Researcher: A helical lysine sits in the middle of this site, with several nanobody side chains gathered around it. The target is a cytoplasmic protein from unclassified Elusimicrobiota, or possibly one domain of it.

Target: MNKKLLFMIFTDEACKQNHAFMYALECHKKGNKVRIILEGPAAACLNRLPEDGKFSGLFKLAKKNGLIEGVCKTAAGGCSTNKKARNVARMTEAEGLELISDLNGHAGIGRFIKNGYQVLVF

Starting nanobody: QVQLVESGGGLVQAGGSLRLSCAASGRTSSINTIGWFRQAPGKEREFVAAILLEFDITYYADSVKGRFTISRDNAKNTVYLQMNSLKPEDTAVYYCAAEVNLGDSFTKAEEYDYWGQGTQVTVSS

In silico complex, binder last:
Amino acid sequence: MNKKLLFMIFTDEACKQNHAFMYALECHKKGNKVRIILEGPAAACLNRLPEDGKFSGLFKLAKKNGLIEGVCKTAAGGCSTNKKARNVARMTEAEGLELISDLNGHAGIGRFIKNGYQVLVF
Amino acid sequence: QVQLVESGGGLVQAGGSLRLSCAASGRTSSINTIGWFRQAPGKEREFVAAILLEFDITYYADSVKGRFTISRDNAKNTVYLQMNSLKPEDTAVYYCAAEVNLGDSFTKAEEYDYWGQGTQVTVSS
Repeated sequence: MNKKLLFMIFTDEACKQNHAFMYALECHKKGNKVRIILEGPAAACLNRLPEDGKFSGLFKLAKKNGLIEGVCKTAAGGCSTNKKARNVARMTEAEGLELISDLNGHAGIGRFIKNGYQVLVF
Repeated sequence: QVQLVESGGGLVQAGGSLRLSCAASGRTSSINTIGWFRQAPGKEREFVAAILLEFDITYYADSVKGRFTISRDNAKNTVYLQMNSLKPEDTAVYYCAAEVNLGDSFTKAEEYDYWGQGTQVTVSS
């Protein structure tokens, strides 16, 4: 297959995050161009990386294959008193991932639509 | 409707090697993860190793890292556990288990839906 797929992941549900990454990796294996953006509550999935779970393995494989476009900067950021929000932005940078802010601090999808991507929302 | 049969257990000297097999049958296309667990007499069952089949993502208990290797043969619906540098404390009944309902953990036995009957591994000092 030679489709272009953008996986916009909003859900904070661990099972749905795992499935979204599995589908992204499956589509990539089948020869599609795949990109993943972590938005809203899903930005916190970076807190799941230290776990000895399946998500850490799926995330690392997706990153190794260059599938992770980045994390929404607004979703990863917070006020100076929000320790959880600050940790996500710092973790995003530590992973070498972009904090995307091209839509007034949010991760926009317009550039993907213009370039022929189909958008899948989780 | 998934059946698992372990084989390859036996008696081996410390420092030796064994290769366990887990042959799956039935609705094998529904299996997400195959895990190996072990239980020594008088002890709780403990996690050994697992593989997420679609992407060959593996995970190992700290006690076996570097000594054990999990792999698979899709043509035979079989998962292997290669056990090297065996120690007396590896003595246990080894079980393979299959997860069909995708969970979050490699290591939680309650997330595995089907279990084999086990194969005895005895490592003599």

How do they meet?

Modeller: Every structure and binding effect here, however plausible, is computed rather than measured. That lysine is target Lys54, approached by the binder's CDR1 and CDR3 loops, while CDR2 covers a neighbouring hydrophobic patch. Numbering is sequential along each chain and follows no antibody scheme.

Researcher: Binder Leu102 rests against target Met22 and Lys54, and binder Phe106 against target Gly53 and Lys54. Would you expect p.Leu102Ile with p.Phe106Asn to help engagement?

Modeller: No, they should hinder it severely. No reliable binding pose emerges. Losing the aromatic cover beside the lysine may matter, but the two edits cannot be separated.

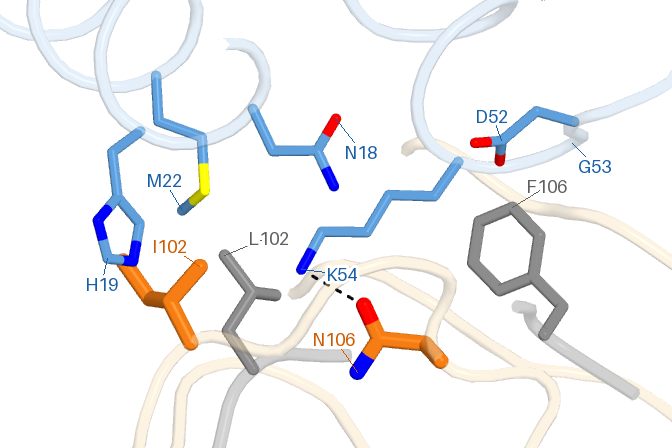
Edits p.Leu102Ile and p.Phe106Asn near target Met22, Gly53 and Lys54, with old side chains gray, new ones orange and target residues blue. Throughout, dashed lines are the polar contacts of just the one model drawn; the text goes by what most predictions agree on, which may be fewer bonds.

Researcher: Binder Leu52 only grazes target Leu58. Is p.Leu52Ile neutral for binding?

Modeller: Yes, it is predicted to be about neutral, so leucine stays. Isoleucine leans on target Lys54, and its similar size and greasiness probably make it an even trade.

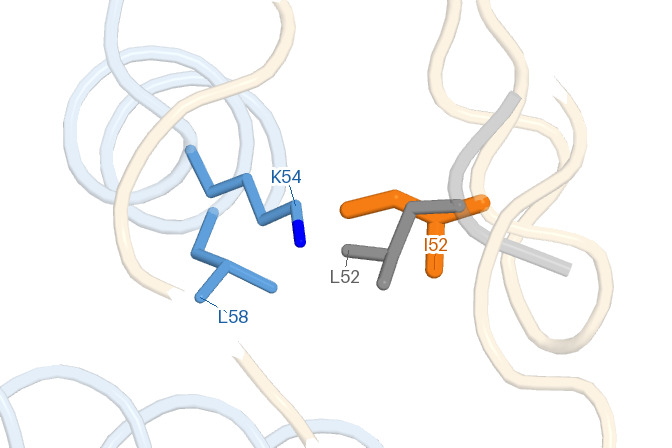
Edit p.Leu52Ile beside target Lys54 and Leu58.

Researcher: Binder Thr33 hydrogen-bonds to target Lys54, which binder Phe106 also covers. Any penalty from p.Thr33Asn with p.Phe106Tyr?

Modeller: Yes, a large predicted penalty. The binder cannot be placed with confidence. Both side chains grow and might crowd the lysine, though no contacts are available to confirm that.

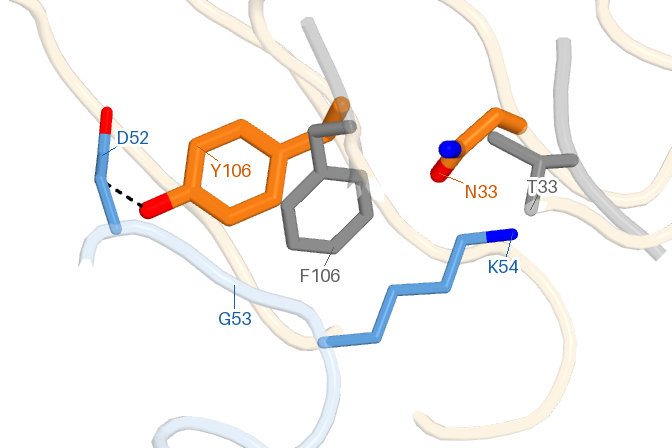
Edits p.Thr33Asn and p.Phe106Tyr near target Asp52, Gly53 and Lys54.

Researcher: Binder Tyr59 lies against target Asp52 and hydrogen-bonds to it. True or false: p.Tyr59Trp would outperform the best design so far.

Modeller: False, the two should roughly tie, so the starting design stands. Tryptophan shifts to target Gly53. Binder Leu102 and Gly103 pick up target Asn18, while binder Asp104 leaves it for target Ala14. Gains and losses may cancel.

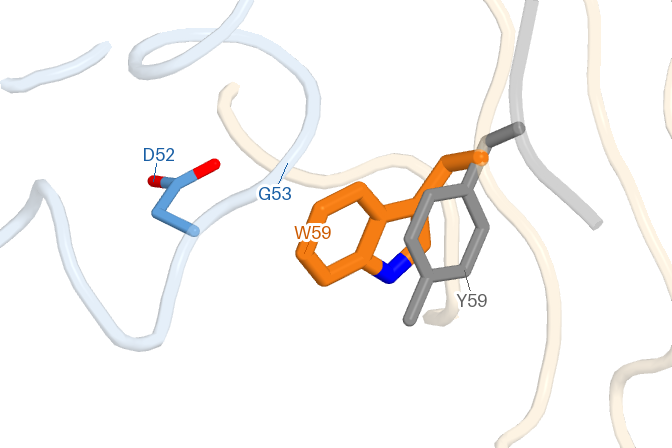
Edit p.Tyr59Trp beside target Asp52 and Gly53.

Researcher: Binder Glu54 has a salt bridge and a backbone hydrogen bond to target Lys29, and binder Gly103 a backbone bond to target Lys54. Do p.Glu54Asp and p.Gly103Ala strengthen or weaken the complex?

Modeller: Neither, in the predictions, and they are dropped. Both backbone bonds survive. The shorter aspartate loses the salt bridge, perhaps offset by a new one between binder Asp104 and target Arg48.

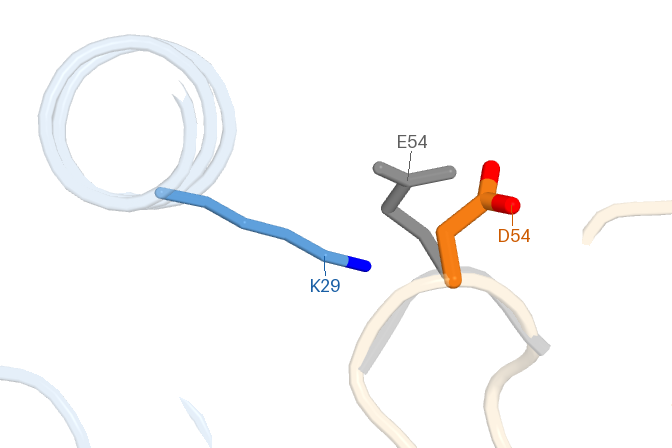
Edit p.Glu54Asp beside target Lys29.

Researcher: Binder Thr33 bonds to target Lys54, while binder Asp104 bonds to that lysine's backbone and to target Asn18. Would you expect p.Thr33Ser with p.Asp104Ser to help?

Modeller: Yes, they should help, and both carry forward. Binder Ser33 hardly reaches the lysine, but Ser104 makes backbone hydrogen bonds with target Asn18 and Arg48. Binder Leu102 and Gly103 also engage that asparagine, though binder Glu54 loses its backbone bond. CDR3 may be seated better, but neither edit can claim the credit alone.

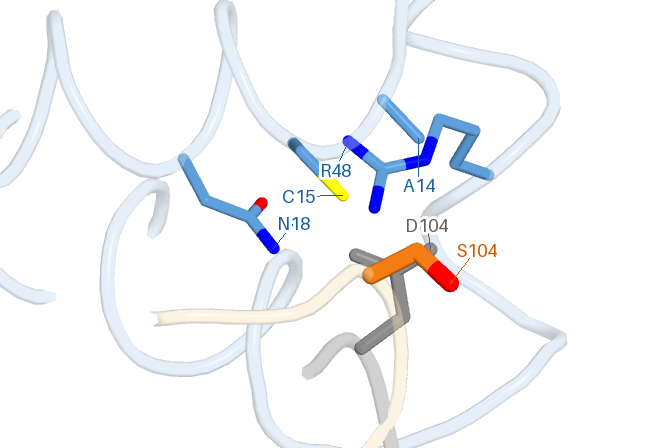
Edit p.Asp104Ser among target Ala14, Cys15, Asn18 and Arg48.

Researcher: Binder Tyr59 now touches target Asp52 and Gly53, and binder Glu99 forms a salt bridge with target Lys54. Is p.Tyr59Asn with p.Glu99Asp neutral?

Modeller: No, it is predicted to be very detrimental. The salt bridge persists, but binder Asn59 scarcely meets target Gly53, and binder Ser104 loses both backbone bonds. A shorter acid might pull CDR3 out of place, although this round does not isolate it.

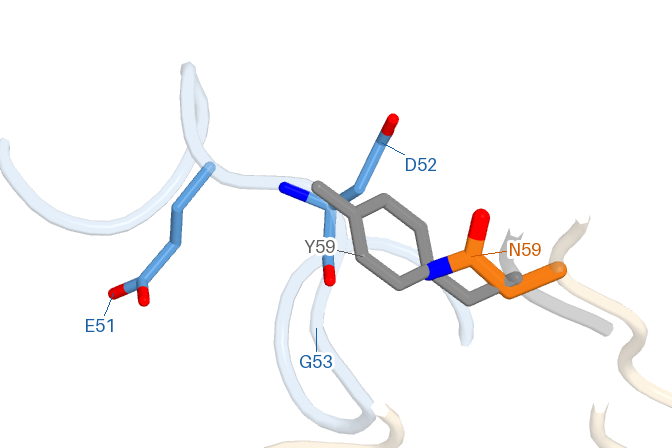
Edit p.Tyr59Asn near target Glu51, Asp52 and Gly53.

Researcher: Binder Leu102 nestles against target Asn18, His19, Met22 and Lys54. Any penalty from p.Leu102Val?

Modeller: None; it is a predicted bonus and joins the best design so far. Valine keeps those contacts except the lysine, which binder Leu52 now meets. The smaller hydrophobic side chain probably fits this helix face more comfortably.

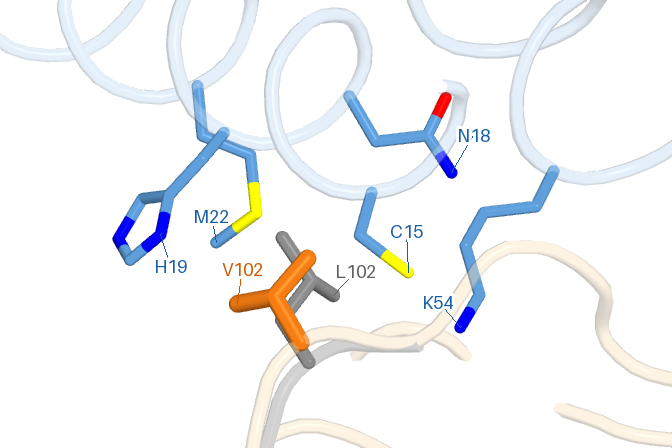
Edit p.Leu102Val among target Asn18, His19, Met22 and Lys54.

Researcher: Binder Ser105 just brushes target Asp52 and Lys54. True or false: p.Ser105Arg would outperform the best design so far.

Modeller: False, a tie is expected, so serine stays. Arginine lies along target Glu51 and Asp52, forming a salt bridge with the former. Binder Tyr59, Phe106 and Thr107 gain contacts with that aspartate, while binder Leu52 leaves target Lys54. Exposed polar contacts may only just repay the cost of displacing water.

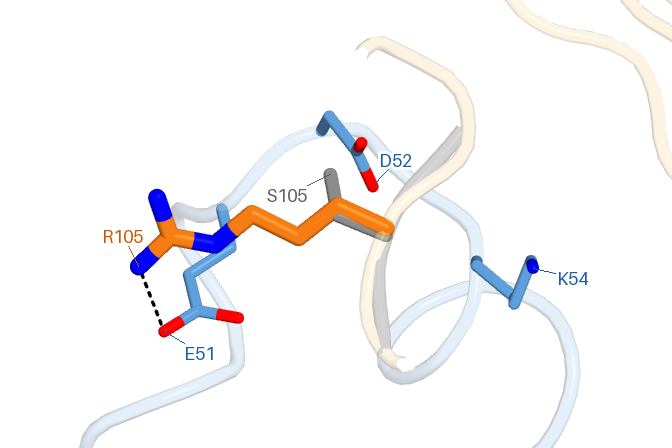
Edit p.Ser105Arg near target Glu51, Asp52 and Lys54.

Researcher: Binder Leu52 contacts target Met22, Lys54 and Leu58, and binder Phe55 sits on target Met22, Leu25, Leu58 and Leu61. Do p.Leu52Ile and p.Phe55Tyr strengthen or weaken the complex?

Modeller: They are predicted to weaken it greatly, leaving no credible pose. Isoleucine is tolerated in the starting design, so I suspect the tyrosine hydroxyl, which is costly to bury among nonpolar residues. The different background leaves that uncertain.

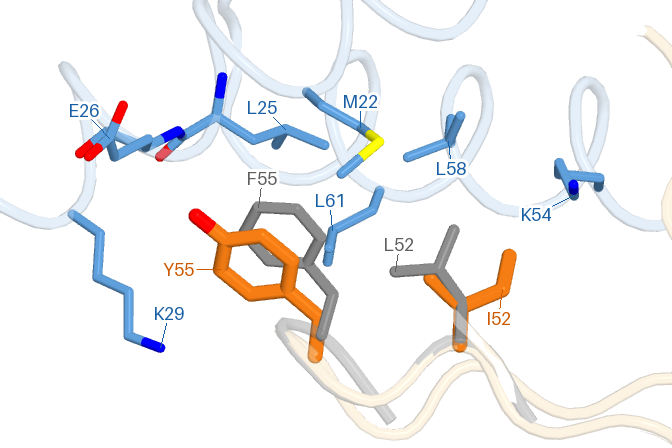
Edits p.Leu52Ile and p.Phe55Tyr laid onto the earlier design's pose, near target Met22, Leu25, Leu58 and Leu61.

Researcher: Binder Glu54 pairs with target Lys29, next to binder Phe55 on the hydrophobic patch. Would you expect p.Glu54Gln with p.Phe55Lys to help?

Modeller: No, they should badly hinder engagement. No dependable arrangement appears. Removing a charge partner and putting a charge on an oily surface could both contribute.

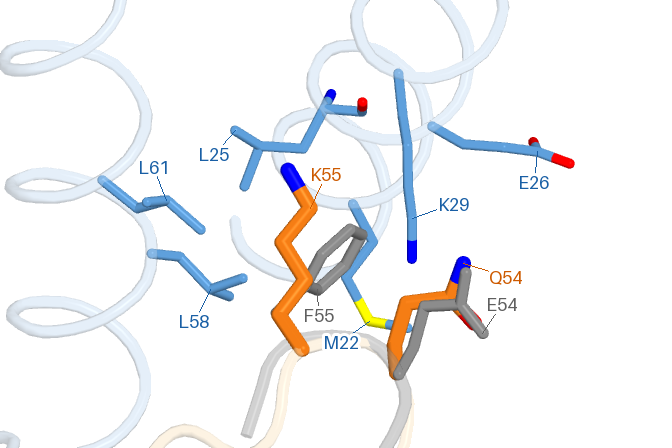
Edits p.Glu54Gln and p.Phe55Lys laid onto the earlier design's pose, near target Met22, Leu25, Lys29 and Leu58.

Researcher: Backbone bonds link binder Gly103 to target Asn18 and Lys54, and binder Ser104 to target Asn18 and Arg48. Is p.Gly103His with p.Ser104Tyr neutral?

Modeller: No, the computed effect is strongly detrimental. Of those bonds, only the one to the lysine remains, and tyrosine rests on target Ala14 and Cys15. Binder Glu54 regains its backbone bond, but binder Leu52 slips off target Lys54. The added bulk plausibly displaces the loop.

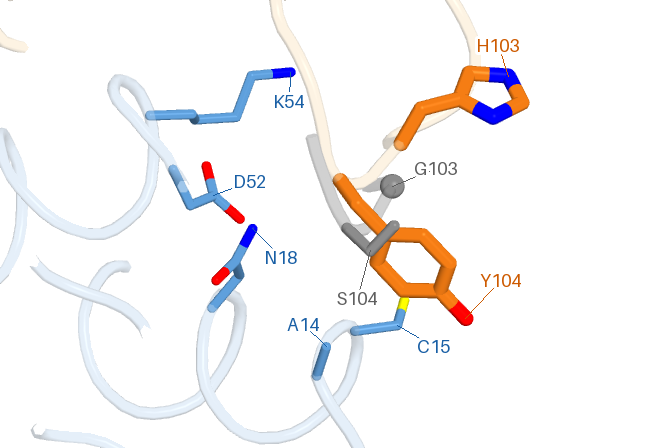
Edits p.Gly103His and p.Ser104Tyr near target Ala14, Cys15, Asn18 and Lys54.

Researcher: Given binder Gly103's bonds to target Asn18 and Lys54, is there any penalty from p.Gly103Lys alone?

Modeller: None predicted, and no bonus either, so glycine stays. Both bonds hold, suggesting that this position works through its backbone and has room for a flexible side chain.

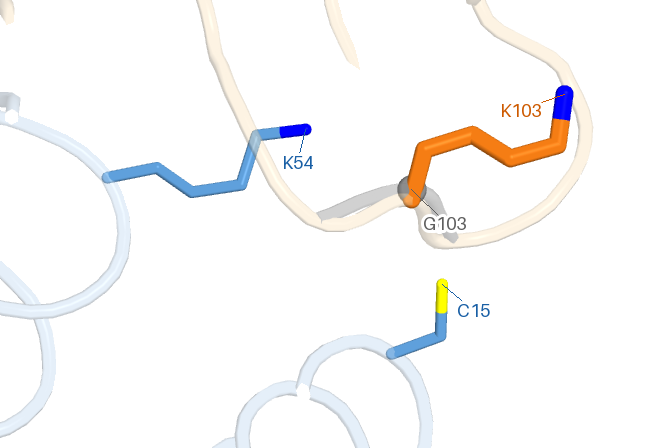
Edit p.Gly103Lys beside target Cys15 and Lys54.

Researcher: Binder Glu54 still has its salt bridge to target Lys29. True or false: p.Glu54Val would outperform the best design so far.

Modeller: False, it is expected to underperform. Valine only skims target Met22 and Lys29, and binder Leu52 loses target Lys54. Giving up the charge pair without compensation is the likely cost.

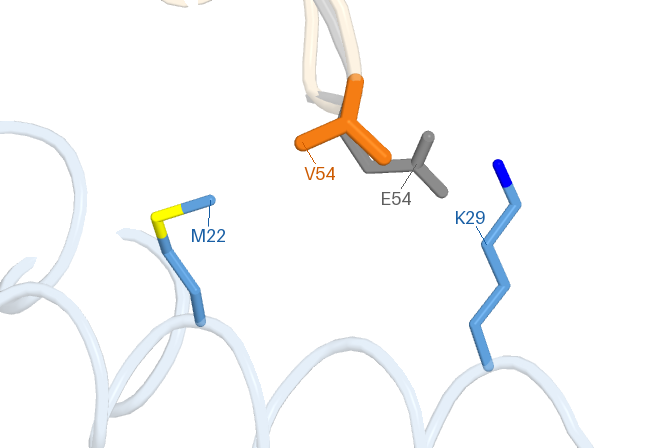
Edit p.Glu54Val beside target Met22 and Lys29.

Researcher: Binder Leu52 is tucked among target Met22, Lys54 and Leu58. Does p.Leu52Tyr strengthen or weaken the complex?

Modeller: It weakens the modelled complex sharply, with no trustworthy pose. A space that accepts leucine is probably too tight for a ring bearing a hydroxyl.

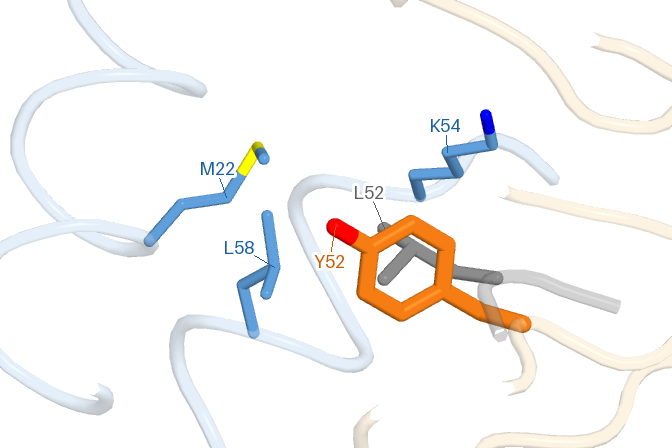
Edit p.Leu52Tyr among target Met22, Lys54 and Leu58.

Researcher: Binder Phe55 spans target Met22, Leu25, Leu58 and Leu61. Would you expect p.Phe55His to help?

Modeller: No, it should hinder engagement greatly. Histidine keeps only target Leu25 and Leu61. Binder Glu54 also loses its salt bridge, and binder Leu52 its lysine contact. A smaller, more polar ring seems unable to cover the patch.

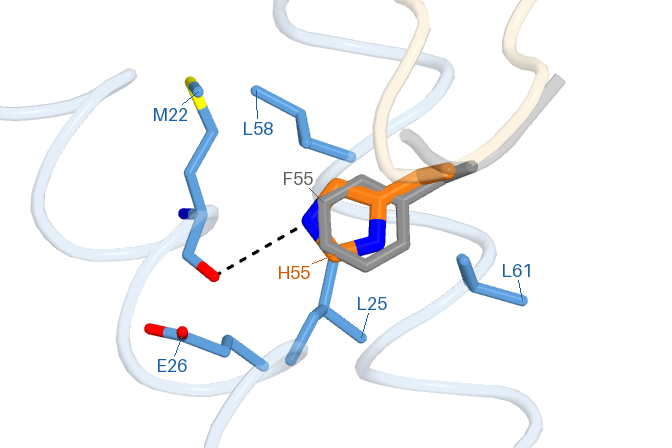
Edit p.Phe55His among target Met22, Leu25, Leu58 and Leu61.

Researcher: Binder Tyr59 touches target Gly53, while binder Ser105 has little contact with target Asp52 and Lys54. Is p.Tyr59Asp with p.Ser105Arg neutral?

Modeller: No, it is predicted to be beneficial, and both are kept. Aspartate still touches target Gly53, and arginine again meets target Asp52 and forms a salt bridge with target Glu51. Since arginine alone ties, the aspartate appears to make the difference, at least in its company. The contacts do not explain why.

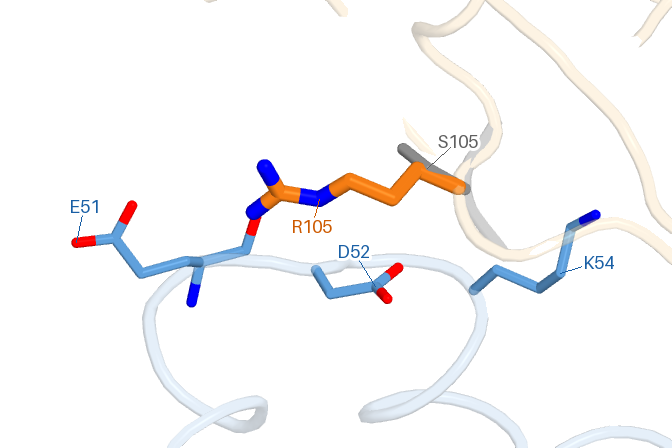
Edit p.Ser105Arg beside target Glu51, Asp52 and Lys54.

Researcher: Which design comes out best overall?

Modeller: The one carrying p.Thr33Ser, p.Tyr59Asp, p.Leu102Val, p.Asp104Ser and p.Ser105Arg. It is predicted to bind far better than the start, with moderate confidence in the modelled interface.

Its sequence: QVQLVESGGGLVQAGGSLRLSCAASGRTSSINSIGWFRQAPGKEREFVAAILLEFDITDYADSVKGRFTISRDNAKNTVYLQMNSLKPEDTAVYYCAAEVNVGSRFTKAEEYDYWGQGTQVTVSS

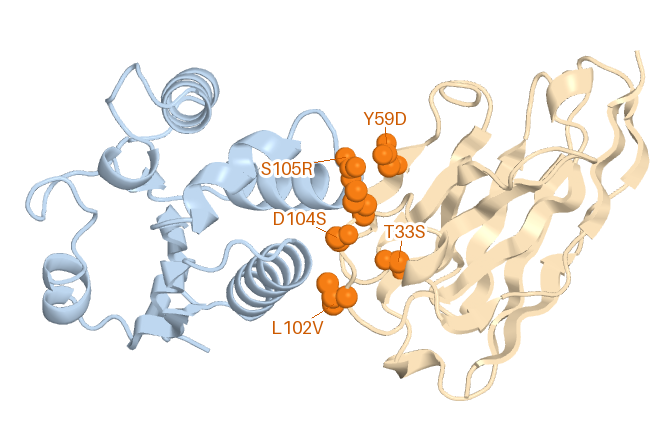
The whole final complex, with the target pale blue, the binder pale orange and side chains that differ from the start as orange spheres.

Researcher: What does this target want from a binder?

Modeller: In CDR2, the predictions favor nonpolar cover for target Met22, Leu25, Leu58 and Leu61, supplied by binder Phe55 with the aliphatic Leu52 and Ile57 alongside. They favor complementary charges nearby: binder Glu54 for target Lys29, and binder Glu99 for target Lys54, which binder Phe106 shelters. Binder Arg105 reaches target Glu51, but a gain appears only together with binder Asp59.

In CDR3, they favor compact Val102 against target His19 and Met22, and backbone bonds from binder positions 103 and 104 to target Asn18, Arg48 and Lys54. Position 103 tolerates a longer side chain, while small Ser104 is favored as a pair with binder Ser33.

They argue against polar or charged replacements for binder Phe55, a bulky ring at binder position 52, removing the acid at binder position 54, and putting rings at both 103 and 104.